Interviewer: The target is the alkaline shock family protein YloU from Stackebrandtia endophytica, or possibly one domain of it: MQRGRLAQALRDAVTAVPGVSRLVGSGVVEVAAQFPGGKVPGVDMGGDAPAVYIAVSRLPVAPVAEAALSAAEQAMSAAGDDRRVRIVVADLDVDSLPEQE

The starting binder is a nanobody, numbered sequentially along its chain: EVQLVESGGGLVQAGGSLRLSCAASGFASIYAFYTWYRQAPGKEREWVAAIMMYDRWIYADSVKGRFTISRDNSKNTVYLQMNSLKPEDTAVYYCNVESAAAFSWSEVYWGQGTQVTVSS

Computed backbone of the complex, before any changes:
């Protein structure tokens, strides 16, 4: 699979996970996969392992991050890419959290 | 093997300040997601503040402007500076870490808690 299509597959797989509110590609981190015809913010296709930077809408974060990792690993496998993949929790979406009383 | 140890709790009068520390041993990661929680007797545990990579920080509305979370990676320690304390801040405060270990999010640990008591 071409790098641009893989980056999009990673975005689509990860953003479908319950508890992932968005990818994080700008602000304090500047991460995007860039290709002819566009970019995929929040996906770093460089180096030995791609990384997907997420904002989560639940605490604790680990179960959401593990589900996102599983989805990303499935996308990598489907693309025939044998590299490992990382999930980075880069933000907590406070507006999406349940109110505390 | 892995331990999180909270310290810095105690008794303080309303309007006072305390600084909590959460020292991690057997664990270090720049990708760690640290959250301070608190639990008052008879209440559900609630999150207070979180810090993550690049010193990105988030606060619960009830503590914004009064509490400051920070970390010192050289000491593998996260801090919670609590200013303008109110009696309703009285609780056991817990440090929690959630982190990737290589390529999994399996590093989840809790401290034993430190008591904060704010008298009127």
């Amino acid at each position: 699979m071409q790098r641009g299509r893989l980056a999009q597959a990673l975005r689509d797989a990860v953003t479908a996970v319950p508890g992932v509110s968005r990818l994080v590609g700008s602000g304090v981190v500047e991460v995007a996969a860039q290709f002819p015809g566009g970019k995929v913010p929040g996906v770093d296709m460089g180096g030995d392992a791609p990384a997907v930077y997420i904002a989560v809408s639940r605490l604790p974060v680990a179960p959401v991050a593990e589900a996102a990792l599983s989805a990303a690993e499935q996308a990598m496998s489907a693309a025939g890419d044998d590299r490992r993949v990382r999930i980075v929790v880069a933000d907590l979406d406070v507006d999406s959290l349940p109110e505390q009383e | 093997e892995v331990q999180l140890v909270e310290s810095g709790g105690g008794l303080v009068q309303a309007g006072g300040s305390l600084r909590l520390s959460c020292a991690a041993s057997g664990f270090a990661s720049i990708y760690a997601f640290y959250t301070w929680y608190r639990q008052a007797p008879g209440k559900e545990r609630e999150w207070v503040a979180a810090i993550m990579m690049y010193d990105r920080w988030i606060y619960a509305d009830s503590v914004k402007g009064r509490f400051t979370i920070s970390r010192d990676n050289s000491k593998n320690t996260v801090y919670l500076q609590m200013n303008s304390l109110k009696p309703e801040d009285t609780a056991v405060y817990y440090c929690n870490v959630e982190s990737a270990a290589a390529f999994s999010w399996s590093e989840v640990y809790w401290g034993q808690g430190t008591q904060v008591t704010v008298s009127s």

Where do they meet?

Designer: The modelled site covers the target's strand from R86 to V89, the stretch after it through D91 and V94, and a helix beginning at V61. The nanobody brings all three CDRs, plus framework W47. Every structure here is predicted, and every outcome is computed from those structures, not measured.

Interviewer: How would a binder with Y54H in CDR2 fare against the start?

Designer: Likely worse. Y54 rests against target V29, while histidine meets V28 instead. Binder M53 also leaves target Y53 and V88, and binder F33 leaves L59. A smaller, more polar ring may suit this valine patch less well.

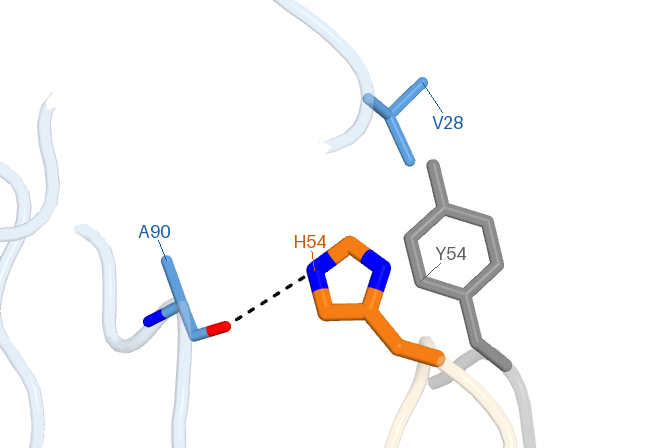
Y54H near target V28 and A90, with the old side chain gray, the new one orange and the target's residues blue. Only one of the repeated predictions is pictured each time, with dashes for its possible hydrogen bonds; the text goes by what most predictions agree on, which may be fewer bonds.

Interviewer: Is the effect of F103Y, in CDR3, positive, negative or null?

Designer: Null, as predicted. Both rings lie along target R84, V85 and R86. Tyrosine adds a hydrogen bond to R86 but gives up A49, and binder W105 loses touch with E66. These may cancel out.

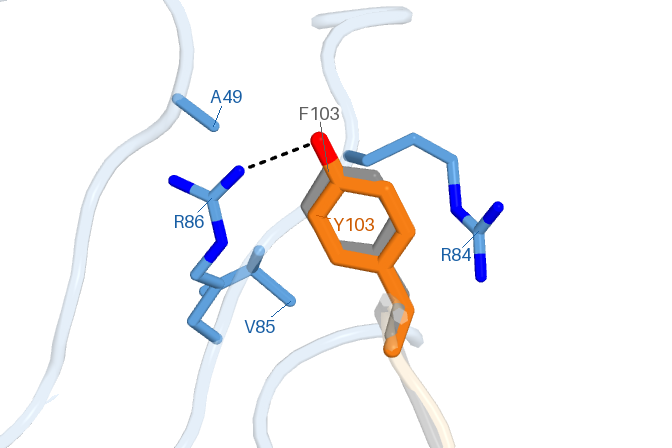
F103Y beside target A49, R84, V85 and R86.

Interviewer: Is R56K in CDR2 worth making?

Designer: Probably not, since binding is predicted to fall. Lysine keeps arginine's salt bridge to target D91, but binder M53 comes away from target Y53 and V88. Charge alone seems insufficient, and arginine's longer reach may position the loop better.

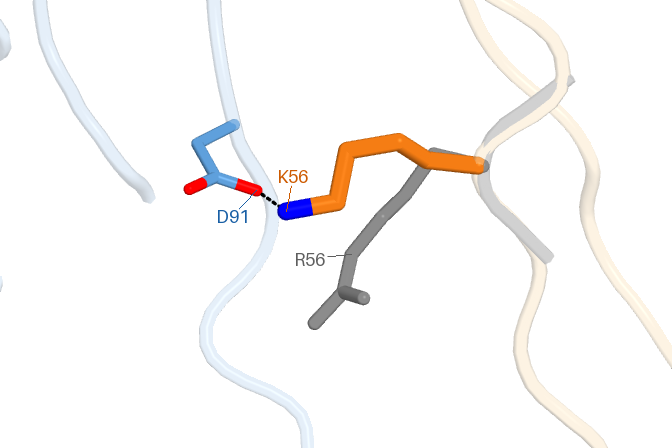
R56K beside target D91.

Interviewer: Can a variant with Y31W, Y54F and E98V out-bind the running best?

Designer: No, it is predicted to fall far short, with no reliable binding arrangement. Originally, Y31 in CDR1 touches target V88, Y54 touches V29, and E98 in CDR3 hydrogen-bonds to the backbone of V61 and A62. Valine's side chain cannot make those bonds, though the swaps can't be judged separately.

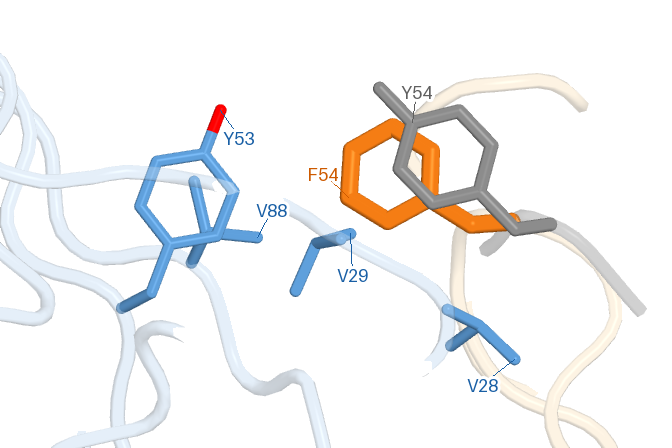
Y54F, laid onto the earlier pose, near target V28, V29, Y53 and V88.

Interviewer: How would Y31L, E98D and F103W fare together?

Designer: Likely far worse, and the docking becomes uncertain. Aspartate keeps E98's charge but may be too short to reach the target helix. Leucine removes the ring beside target V88, and tryptophan adds bulk along R84 to R86. Any of them could contribute.

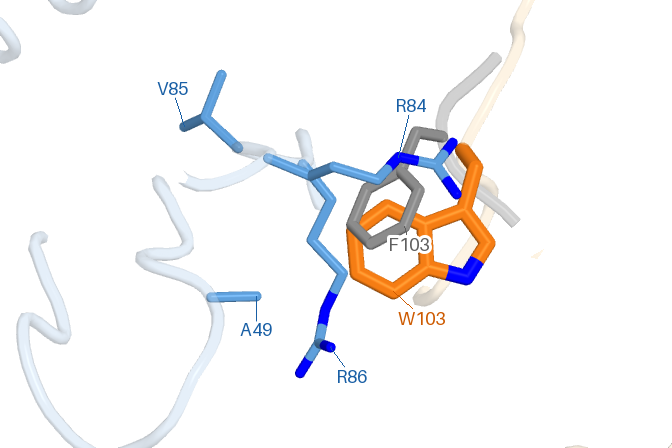
F103W with target A49, R84, V85 and R86.

Interviewer: What effect does V108P in CDR3 have on affinity?

Designer: A strongly negative one is predicted. Valine only grazes target A62, whereas proline meets P60. New contacts appear, including a backbone hydrogen bond from binder A100 to target V89. But binder W47 loses its bond to Q100, Y31 leaves V88, and F33 leaves L59. Proline restricts the backbone, so it may reshape CDR3 and disturb distant contacts.

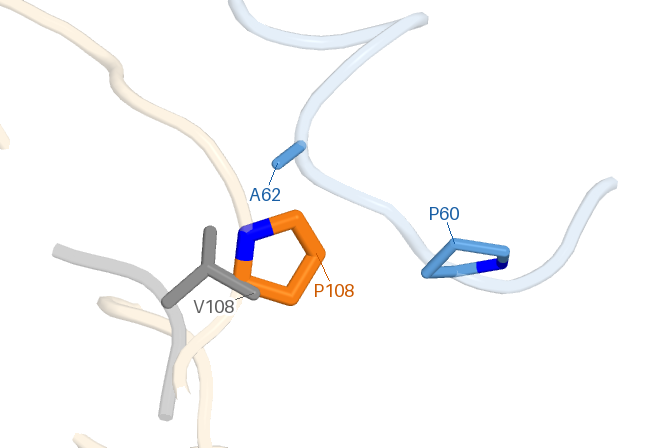
V108P near target P60 and A62.

Interviewer: Are R56K, I58N and A102V worth combining?

Designer: Probably not. A large drop is predicted, without a dependable pose. Lysine already fares worse alone. Asparagine removes I58's hydrophobic contact with target L92 and V94, and valine enlarges a CDR3 residue that just brushes R86. Their individual shares are unknown.

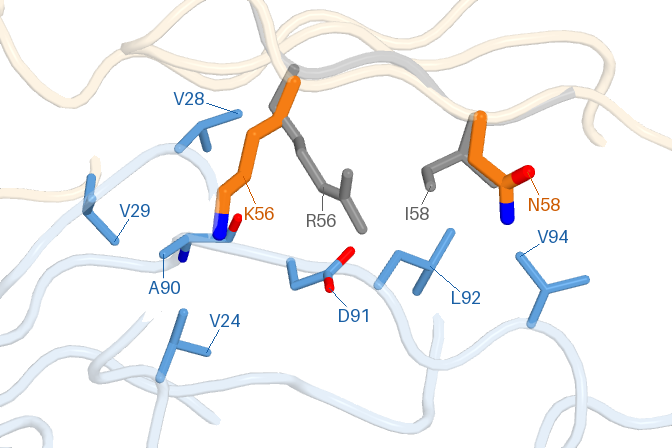
R56K and I58N, laid onto the earlier pose, with target V24, V28, V29, A90, D91, L92 and V94.

Interviewer: Can I58Y, in CDR2, beat the running best?

Designer: Yes, the prediction is that it can. Tyrosine keeps isoleucine's contacts with target L92 and V94 and adds hydrogen bonds to D91 and the L92 backbone. A ring with a hydroxyl seems to suit this mixed greasy and polar surface, even though binder F33 loses V89 and binder M53 loses target Y53. This variant becomes the running best.

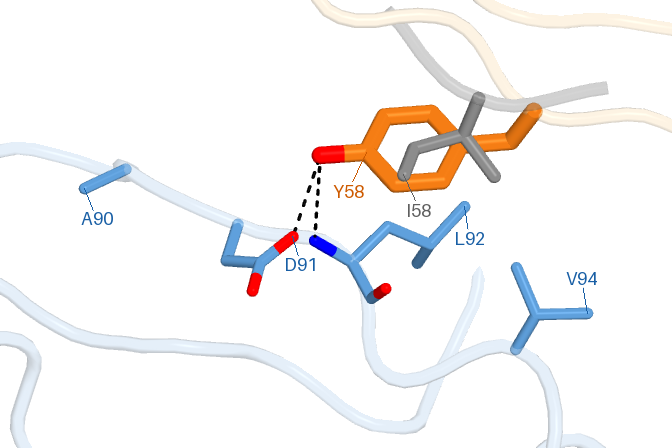
I58Y beside target A90, D91, L92 and V94.

Interviewer: If it also carried Y31H, M52N and A102G, how would it fare?

Designer: Likely better. Y31 has no steady contact in the running best, while histidine reaches target V88. M52 leans against target A90 and D91, whereas asparagine hydrogen-bonds to the A90 backbone. G102 bonds through its own backbone to R86, which alanine only skimmed. Binder F33 regains V89, Y54 adds A90, and Y58 settles against D91. Smaller residues may allow a closer fit, but the credit belongs to the set. All three are carried forward.

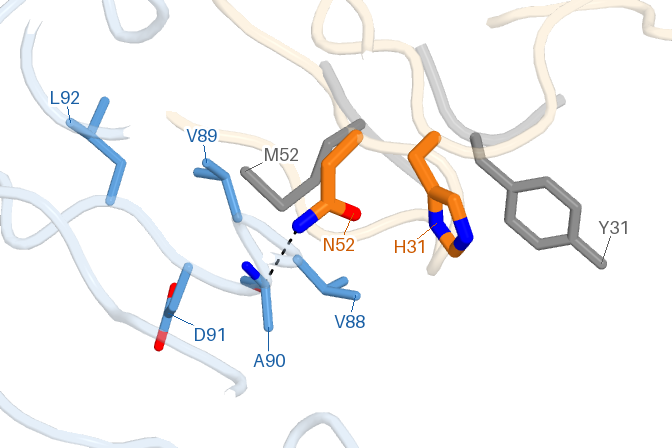
M52N and Y31H with target V88, V89, A90, D91 and L92.

Interviewer: Is the combined effect of R56I, Y58I and V108L positive, negative or null?

Designer: Sharply negative in the prediction, which finds no trustworthy complex. The isoleucines can supply neither R56's salt bridge nor Y58's hydrogen bonds, so target D91 loses those partners. That is a plausible cause, although leucine at 108, near target A62, could also matter.

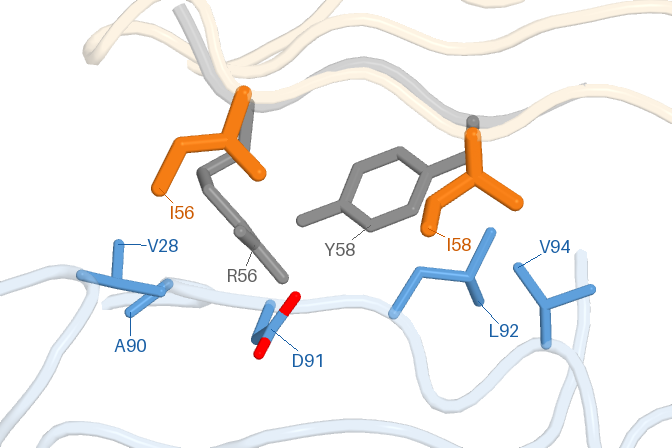
Y58I and R56I, laid onto the earlier pose, with target V28, A90, D91, L92 and V94.

Interviewer: What about Y58R alone? Worth it?

Designer: Probably not, as binding is expected to fall steeply. One might picture arginine pairing with target D91. Instead it abandons tyrosine's contacts with D91 and L92 and bonds to the backbone of V94 and L97. The whole pose shifts: binder N52 moves from target A90 to L92, H31 trades V88 for V28, and W47 loses V94. Tyrosine's rigid ring may help hold the binder in register.

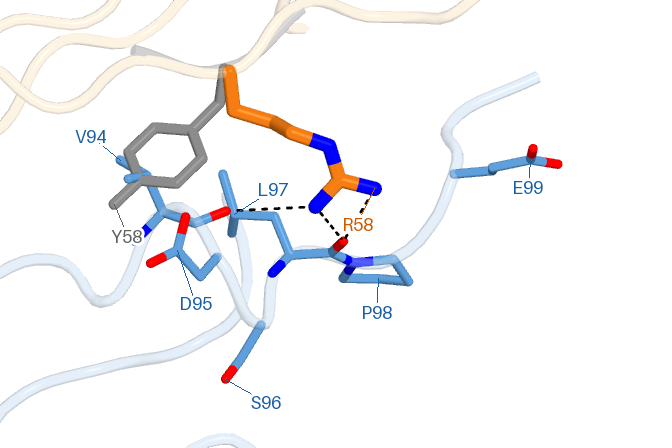
Y58R beside target V94, D95, S96, L97, P98 and E99.

Interviewer: Can N52D, Y54Q and G102I together out-bind the running best?

Designer: No, they are predicted to fall well short, and the binder's placement is doubtful. Aspartate cannot donate a hydrogen bond to the target's A90 backbone as asparagine can, and it brings negative charge near D91. Glutamine removes a ring that now covers target V28, V29, V88 and A90. Isoleucine may crowd the spot where G102 bonds to R86. None is tested alone.

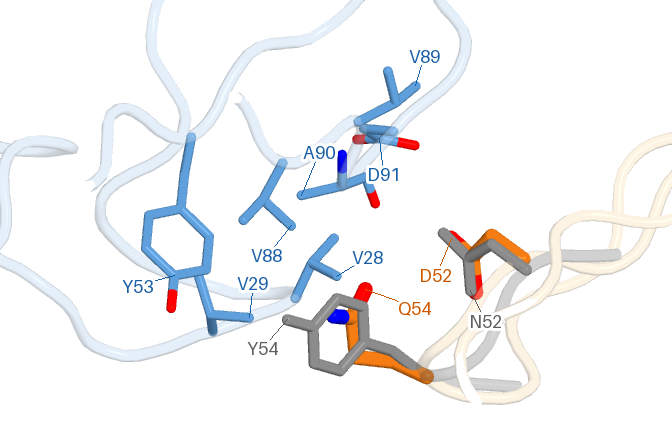
Y54Q and N52D, laid onto the earlier pose, with target V28, V29, Y53, V88, V89, A90 and D91.

Interviewer: How would the binder fare with W105G in CDR3?

Designer: Likely far worse, with no convincing pose left. Tryptophan lies between the target's helix and strand, touching A62, A65, E66 and V89 and hydrogen-bonding to the I87 backbone. Glycine removes that whole side chain and may loosen the loop. As a lone swap, it points to W105 as an anchor.

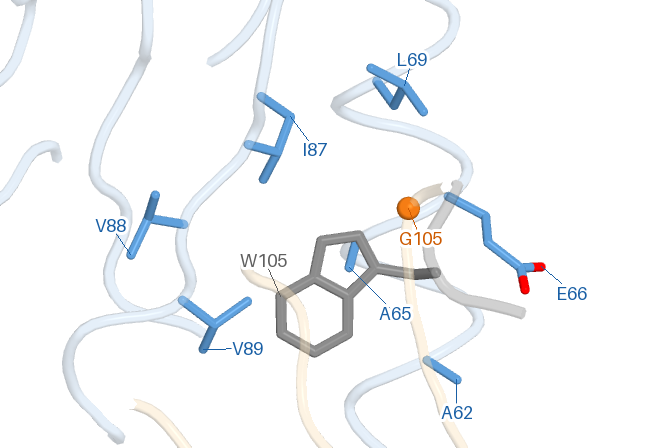
W105G with target A62, A65, E66, L69, I87, V88 and V89.

Interviewer: What do F33L, Y54T and S106N do to affinity?

Designer: The predicted effect is heavily negative, and the binding mode is unresolved. F33 in CDR1 sits among target L59, V61, V89 and L92, a hydrophobic cluster that leucine may underfill. Threonine likewise offers less surface than Y54, while S106 in CDR3 hardly reaches target E66. Losing the rings is the likelier explanation, but it isn't isolated.

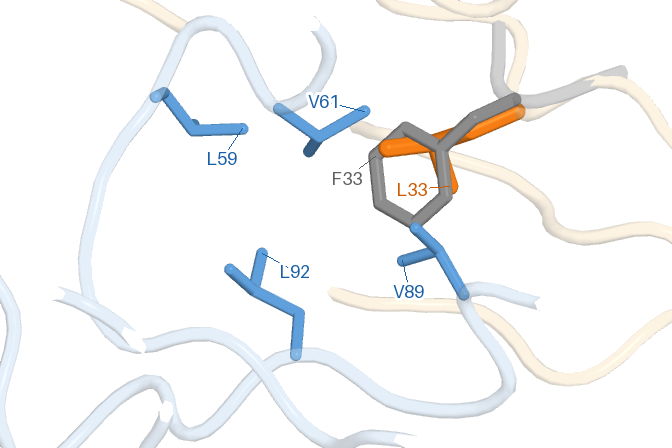
F33L, laid onto the earlier pose, with target L59, V61, V89 and L92.

Interviewer: Is it worth making Y58F, E98Q and F103W together?

Designer: Probably not. The prediction is a large loss and no credible docking. Phenylalanine lacks the hydroxyl Y58 offers around target D91, glutamine removes the charge at the start of the target helix, and tryptophan enlarges the ring beside R86. Every variant that changes E98 fares very badly, but each carries other swaps too.

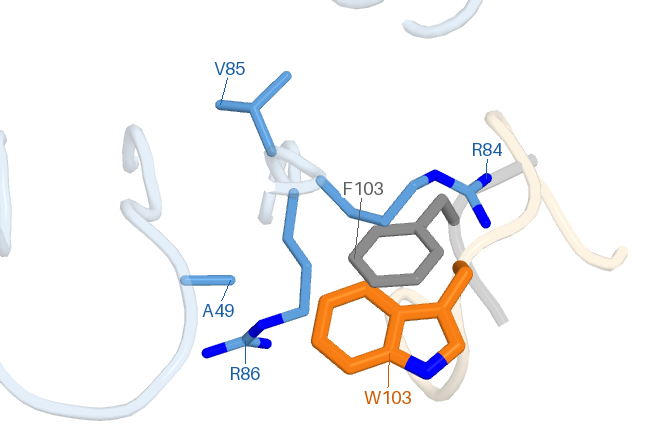
F103W beside target A49, R84, V85 and R86.

Interviewer: Can Y54W out-bind the running best?

Designer: No, it is predicted to tie. Tryptophan covers target V28, V29, V88 and A90, just as tyrosine does. Binder W105 gains V61, but H31 loses V88, and the bonds from binder G102 to R86 and S104 to E66 disappear. The larger ring seems tolerated without benefit, so tyrosine stays.

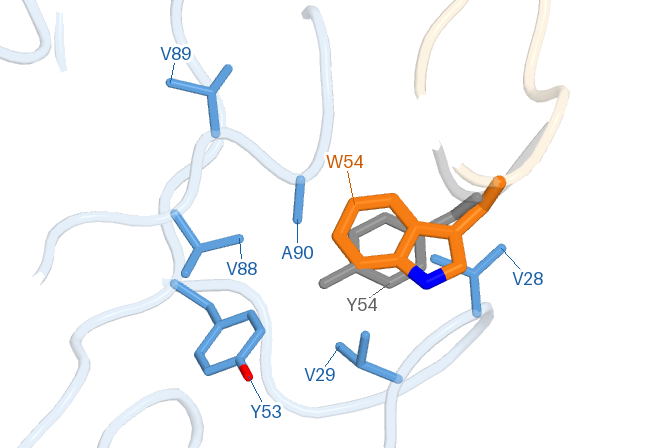
Y54W with target V28, V29, Y53, V88, V89 and A90.

Interviewer: Which design comes out best overall?

Designer: The one carrying Y31H, M52N, I58Y and A102G. It is predicted to bind better than the start, with a confidently modelled interface. Its sequence is: EVQLVESGGGLVQAGGSLRLSCAASGFASIHAFYTWYRQAPGKEREWVAAINMYDRWYYADSVKGRFTISRDNSKNTVYLQMNSLKPEDTAVYYCNVESAAGFSWSEVYWGQGTQVTVSS

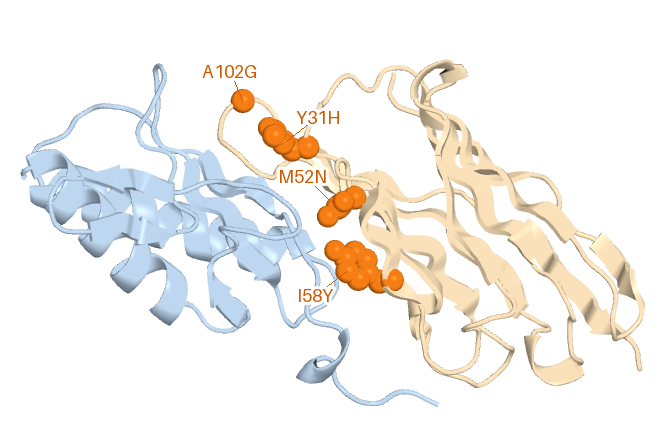
The final complex, with the target pale blue, the binder pale orange and side chains that differ from the start as orange spheres.

Interviewer: So what does this target want from a binder?

Designer: The predictions favor aromatic cover for its hydrophobic patches, with well-placed polar partners alongside. The clearest evidence is for binder W105 between helix and strand, Y58 across target D91, L92 and V94, and arginine over lysine at 56 facing D91. Binder position 54 takes tyrosine or tryptophan, and 103 takes phenylalanine or tyrosine. Binder H31, N52 and G102 are favored as a group.

Binder F33 in the hydrophobic cluster and E98 at the helix start look worth keeping, though both are changed only in combinations. W47 contacts target V94, L97 and Q100 but is never swapped. The predictions argue against glycine at 105, proline at 108, histidine at 54 and arginine at 58, and they suggest caution about removing rings or the polar partners of target D91.